# Side-chain swaps in an antibody Fv against 4-carboxymethyl-4-methylbutenolide mutase

The target was 4-carboxymethyl-4-methylbutenolide mutase from Pseudomonas reinekei.

Target sequence: MIRILYLLVKPESMSHEQFRKECVVHFQMSAGMPGLHKYEVRLVAGNPTDTHVPYLDVGRIDAIGECWFASEEQYQVYMESDIRKAWFEHGKYFIGQLKPFVTEELV

Starting Fv, numbered sequentially along each chain: VH: EVQLVQSGAEVKKPGSSVKVSCKASGGNFSRSAISWVRQAPGQGLEWMGGIIRKLRVLNYAQKFQGRVTITADESTSTAYMELSSLRSEDTAVYYCARQGLPGEDISSLKVSWGQGTLVTVSS VL: NFMLTQPHSVSESPGKTVTISCTRSSGNSGFFLAYWYQQRPGSAPTTVIYRYDERPSGVPDRFSGSIDSSSNSASLTISGLKTEDEADYYCQSYDFFEFIMVFGGGTKLTVL

Co-folded model of the target and the binder:
Amino acid sequence: MIRILYLLVKPESMSHEQFRKECVVHFQMSAGMPGLHKYEVRLVAGNPTDTHVPYLDVGRIDAIGECWFASEEQYQVYMESDIRKAWFEHGKYFIGQLKPFVTEELV
Amino acid sequence: EVQLVQSGAEVKKPGSSVKVSCKASGGNFSRSAISWVRQAPGQGLEWMGGIIRKLRVLNYAQKFQGRVTITADESTSTAYMELSSLRSEDTAVYYCARQGLPGEDISSLKVSWGQGTLVTVSS
Amino acid sequence: NFMLTQPHSVSESPGKTVTISCTRSSGNSGFFLAYWYQQRPGSAPTTVIYRYDERPSGVPDRFSGSIDSSSNSASLTISGLKTEDEADYYCQSYDFFEFIMVFGGGTKLTVL
């Protein structure tokens, strides 16, 4: 299973309320994505303040997304799809900044 | 399997209101997209509105805005549609339809239909 | 908002193949999520195709769905037609930006 994690920052001009709405739209569109096994999105509700480890200073993050792919072959089906490209065009509209991570399951 | 059981047929007078229930069994009700769709005699399917509790989505077709109210009770896994200011043109079979959200199992995207509720509006 | 257009009726002989079209109106990104429902007289609709080409358990494999993004259309194909396939067929999609369902006008299939 290939898992890609995304940190999302909304556009400065977009309200949090509108950003939430667009996250829901993007999530519902994910039902049609060829090669995509699963998509999740979570809004950042706050930052815990009581920890013994120094916090990483990354600025404001508004949402965290995650995509699952069953195999490298399915990832290529997804990447080559015109349907995925239309999904990314919606992404350009409601995502001001994006940081993707390819992850490896440890546990 | 998700199954939807609707309340029974109703006869109403013009100007009154009707409230139709739709009880879901199976599946996760909070992650259900519940739509209300009506069908007048000899006509096609007409979407009235829908609710998704998990996503805080509630929307109505413009034609019914101001007359329709859709609610859901998670504790009883029951959705409701109330249509007010009834007219003879509102005589139809009213369906609820349920779909799961995108997730691990693609079969959750299948739409399940209630048996329908005939609402007759006559003097 | 968009509209879904279906032929009003189609007919074909038992054992043959029929294709019912569903065309979405203009102005689209090429993204078309399509569903198909069968409705017999006096009965509720039942799903025969979801997510443009998926068949629910219990639906015969002679039912298939496809989309053509370039023509902004979806198709329901029924091969090996049986008299029991005689029904009304509706396509349906979503306008995700407005959070609405859109239905086609329906197609009456007659098996002669």

All structures and effects on binding reported here were computed, not measured.

## Trial 1: VL L33F

Relative to the starting design, the first baseline, VL L33F weakened the predicted association with the target. VL Leu33, in CDR-L1, had only grazed target Ala31 and Gly32, and with phenylalanine the complex could not be modelled reliably. The ring may have been too bulky for that space. Leucine was retained.

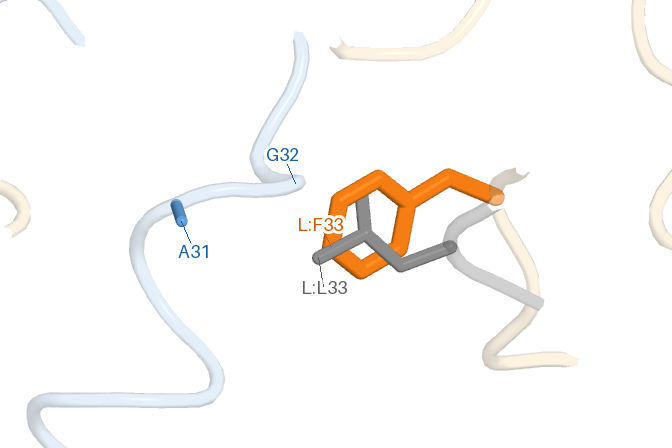
VL L33F beside target Ala31 and Gly32, with the old side chain in gray, the new one in orange and target residues in blue. The close-ups each come from a single predicted structure, whose polar contacts are dashed; only those that persist from model to model count as bonds in the text.

## Trial 2: VH E104R

The VH E104R variant was predicted to bind about as strongly as the baseline. VH Glu104, in CDR-H3, had formed a salt bridge with target Lys38. Arginine lay against target His37 and Lys38, bringing two positive charges together. Elsewhere, VL Tyr52 gained contacts with target Gly32 and Ile83. Either the salt bridge contributed little or the new contacts offset its loss. The swap was not kept.

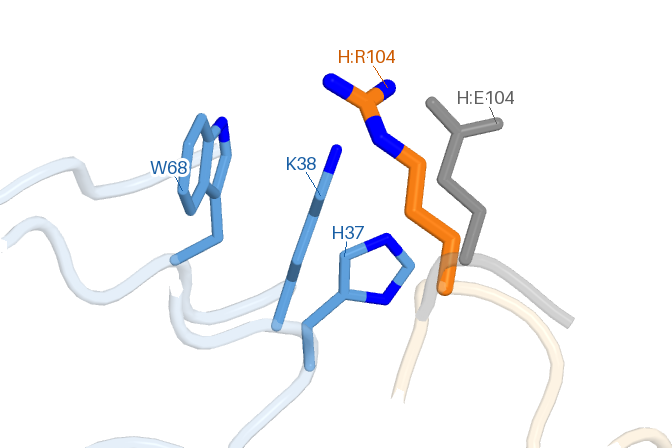
VH E104R with target His37, Lys38 and Trp68.

## Trial 3: VL F97Y

VL F97Y seemed to leave predicted complex formation essentially unaffected. Either ring at this CDR-L3 position rested against target Val25 and His90, and the added hydroxyl found no hydrogen-bond partner. Elsewhere, VL gained some contacts while VH lost others. The baseline stayed unchanged.

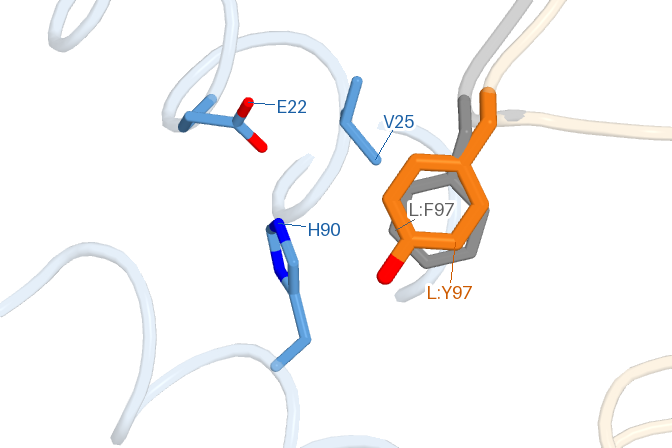
VL F97Y with target Glu22, Val25 and His90.

## Trial 4: VL F31Y

Relative to the baseline, VL F31Y strengthened the predicted association. VL Phe31, in CDR-L1, had nestled against target Met29, Gly32, Met33 and Ile83. Tyrosine kept the three hydrophobic partners and added a hydrogen bond to the backbone of target Met29, while VL Tyr52 gained one to the backbone of target Gly32. The hydroxyl probably anchored a ring already suited to this patch. The variant became the baseline.

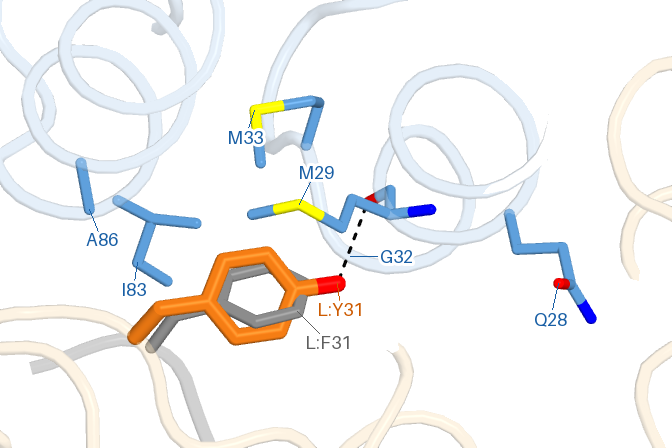
VL F31Y with target Gln28, Met29, Gly32, Met33, Ile83 and Ala86.

## Trial 5: VH P102M + VL Y31M

The VH P102M + VL Y31M variant was predicted to bind far less strongly than the baseline. VH Pro102, in CDR-H3, had contacted target Phe27, Gln28 and Ala31, and VL Tyr31 had supplied packing and a hydrogen bond. No dependable structure emerged for the variant. Losing the rigid proline, the aromatic ring or both could have been responsible, and neither swap was kept.

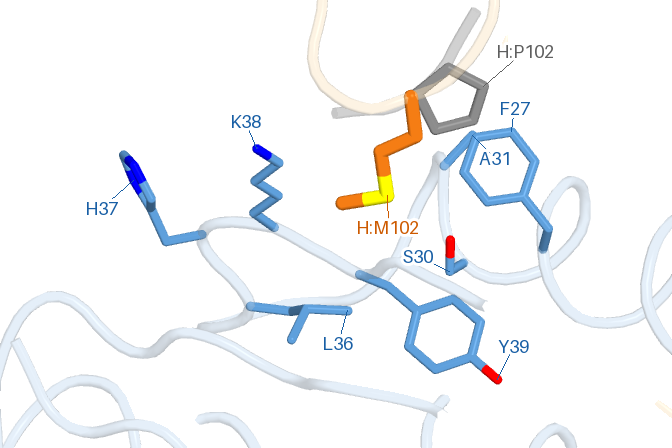
VH P102M with nearby target residues, including Phe27, Ala31, His37 and Lys38.

## Trial 6: VL F96M

In the prediction, VL F96M seemed to strongly disfavor complex formation. VL Phe96, in CDR-L3, had lain against target Gln28 and Met29. The methionine variant could not be placed on the target with confidence, so its contacts offered no explanation. The baseline kept phenylalanine.

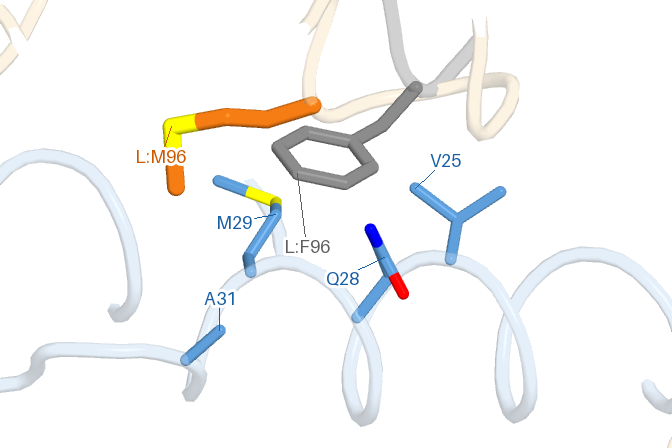
VL F96M with target Val25, Gln28, Met29 and Ala31.

## Trial 7: VL R51M

Relative to the baseline, VL R51M greatly weakened the computed association. VL Arg51, in CDR-L2, had hydrogen-bonded to the backbone of target Ala31 and Met33. A methionine side chain cannot donate such bonds, a plausible cause, although the variant gave no reliable structure to confirm it. Arginine was retained.

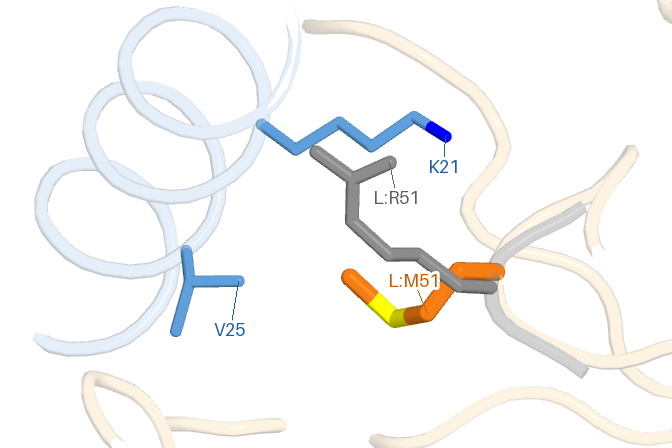
VL R51M with target Lys21 and Val25, the old binder laid onto the new pose.

## Trial 8: VL N28I

The VL N28I variant was predicted to bind more strongly than the baseline. VL Asn28, in CDR-L1, had made no lasting contact with the target, whereas isoleucine reached target Met29. The branched nonpolar side chain probably extended the hydrophobic cover that VL Tyr31 and Phe96 already gave this methionine. The swap was carried forward.

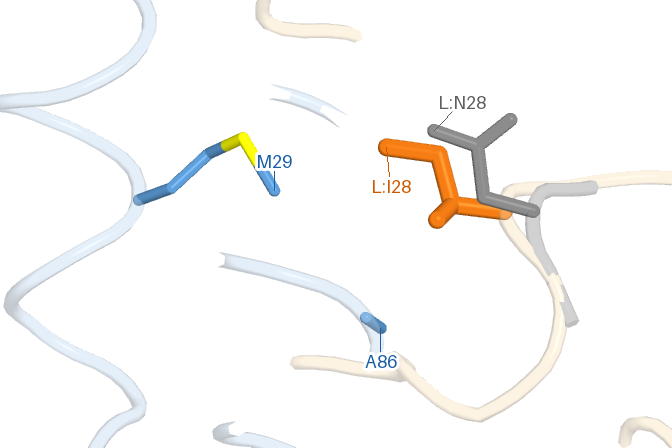
VL N28I with target Met29 and Ala86.

## Trial 9: VL Y31K

VL Y31K seemed to sharply disfavor modelled complex formation. VL Tyr31 had engaged target Met29, Met33 and Ile83, and with lysine the binding arrangement became uncertain. A flexible, charged side chain was probably a poor substitute for a ring on this nonpolar surface. The swap was discarded.

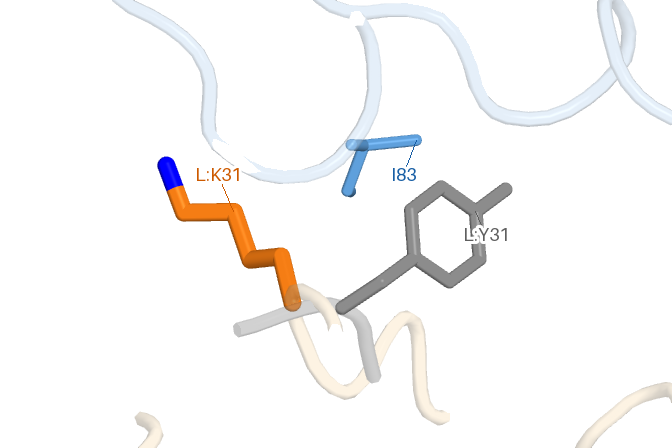
VL Y31K with target Ile83, the old binder laid onto the new pose.

## Trial 10: VL E54K

Relative to the baseline, VL E54K did not appreciably alter the predicted association. Neither glutamate nor lysine at this CDR-L2 position touched the target consistently, which probably explained why reversing the charge mattered so little. Glutamate stayed.

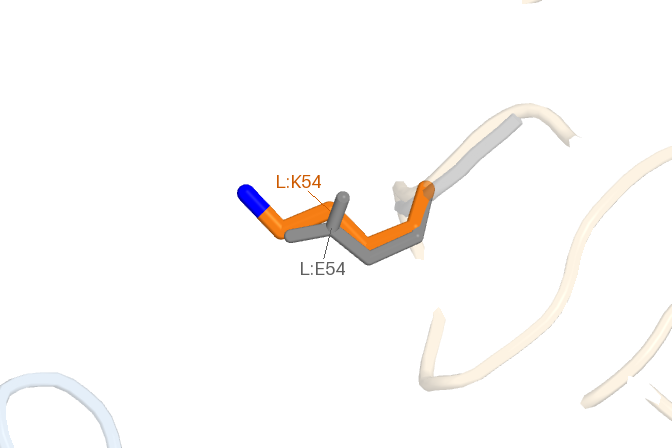
VL E54K, with no target residue close enough to be drawn.

## Trial 11: VL Y52Q

The VL Y52Q variant was predicted to bind less strongly than the baseline. VL Tyr52, in CDR-L2, had hydrogen-bonded to the backbone of target Gly32 and rested against both that residue and target Ile83. Glutamine only brushed Ile83, and VL Arg51 lost its bond to the backbone of target Met33. A polar group apparently could not replace the ring's reach and flat surface. Tyrosine was retained.

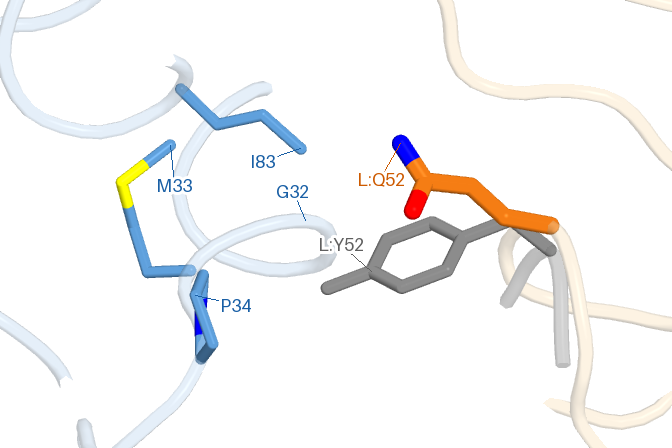
VL Y52Q with target Gly32, Met33, Pro34 and Ile83.

## Trial 12: VL F96M + VL F97Y

Relative to the baseline, VL F96M + VL F97Y seemed to favor predicted complex formation. VL Met96 preserved the contacts with target Gln28 and Met29. Where VL Phe97 had leaned on target Val25 and His90, tyrosine hydrogen-bonded to target Glu22 and His90 and packed against Glu22 and Val25.

Singly, F97Y had been neutral and F96M strongly unfavorable. The flexible methionine may have let its neighbor reach those polar partners. However, both single swaps were made on earlier baselines lacking VL Ile28, so the background could also have mattered. The pair entered the baseline together.

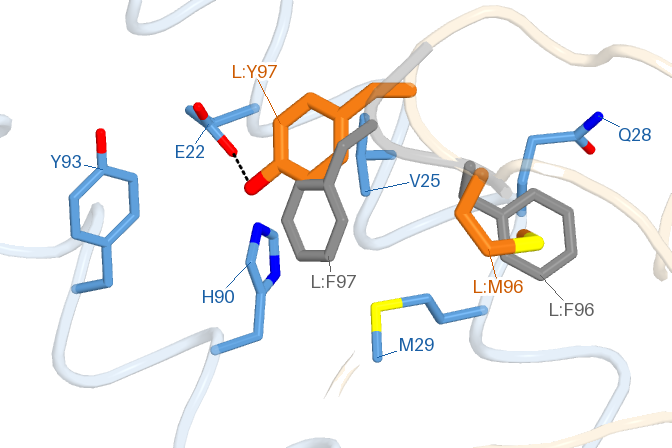
VL F96M + VL F97Y with target Glu22, Val25, Gln28, Met29, His90 and Tyr93.

## Trial 13: VL Y31F + VL M96F

The VL Y31F + VL M96F variant was predicted to bind less strongly than the baseline. VL Phe31 kept the hydrophobic contacts but lost the hydrogen bond to target Met29, and VL Phe96 touched target Gln28 but no longer Met29. New hydrogen bonds elsewhere apparently did not compensate. This trial could not separate the two swaps, and neither was kept.

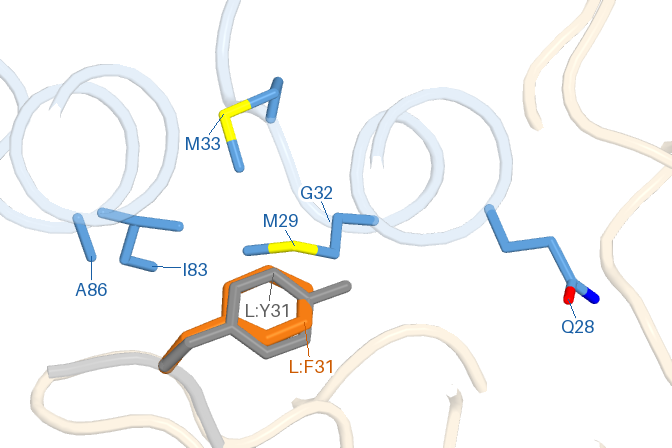
VL Y31F in the double variant, with target Gln28, Met29, Gly32, Met33, Ile83 and Ala86.

## Trial 14: VL Y31F

VL Y31F alone seemed to disfavor computed complex formation. Phenylalanine still met target Met29, Met33 and Ile83 but lacked the hydrogen bond to the Met29 backbone. Together with trial 4, this suggested that the hydroxyl itself contributed. Tyrosine was retained.

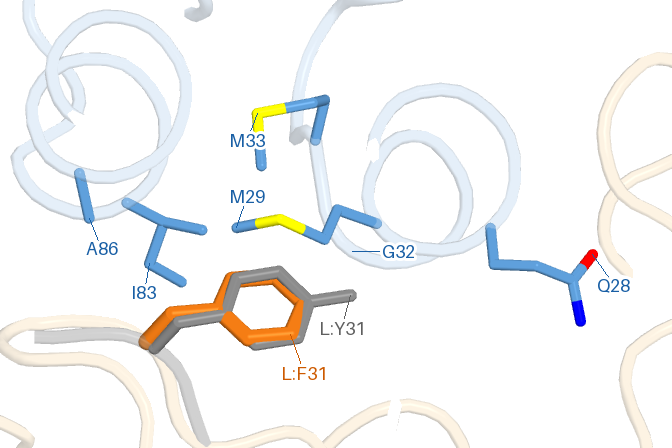
VL Y31F with target Gln28, Met29, Gly32, Met33, Ile83 and Ala86.

## Final design: VL N28I + F31Y + F96M + F97Y

The best design came from trial 12 and left VH unchanged. Its predicted binding was far better than that of the starting Fv, although its interface was modelled with only moderate confidence.

Final Fv: VH: EVQLVQSGAEVKKPGSSVKVSCKASGGNFSRSAISWVRQAPGQGLEWMGGIIRKLRVLNYAQKFQGRVTITADESTSTAYMELSSLRSEDTAVYYCARQGLPGEDISSLKVSWGQGTLVTVSS VL: NFMLTQPHSVSESPGKTVTISCTRSSGISGYFLAYWYQQRPGSAPTTVIYRYDERPSGVPDRFSGSIDSSSNSASLTISGLKTEDEADYYCQSYDMYEFIMVFGGGTKLTVL

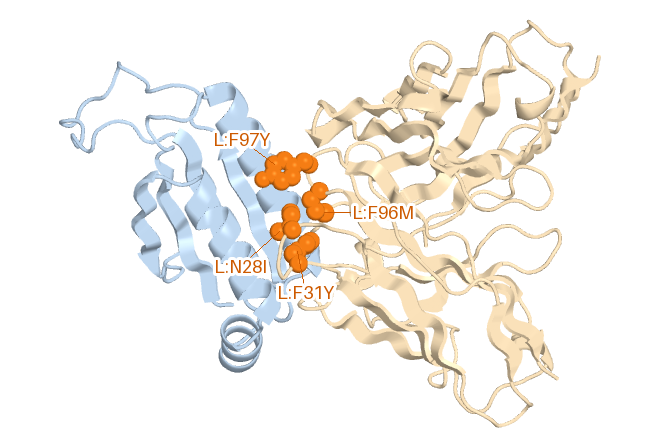
The final complex, with the target in pale blue, the binder in pale orange and the side chains that differ from the start as orange spheres.

## What the predictions favored

The predictions favored nonpolar cover over target Met29, Met33 and Ile83, combined with hydrogen bonds to the nearby backbone. Tyrosine at VL 31 supplied both, and isoleucine at VL 28 extended the cover. Beside target Ala31 and Gly32, VL Arg51 was preferred to methionine and VL Tyr52 to glutamine. VL Met96 and Tyr97 were favored as a pair, with the tyrosine bonding to target Glu22 and His90. VH Leu55, Leu101 and Pro102 surrounded target Phe27, and VL Phe99 met target Val24 and Gln28, although none of these was tested singly.

The predictions argued against lysine or loss of the hydroxyl at VL 31, a bulky ring at VL 33, and removal of the backbone-binding side chains at VL 51 and 52. Methionine at VL 96 fared poorly in its one trial without VL Tyr97, and charge reversals at VH 104 and VL 54 brought no predicted gain.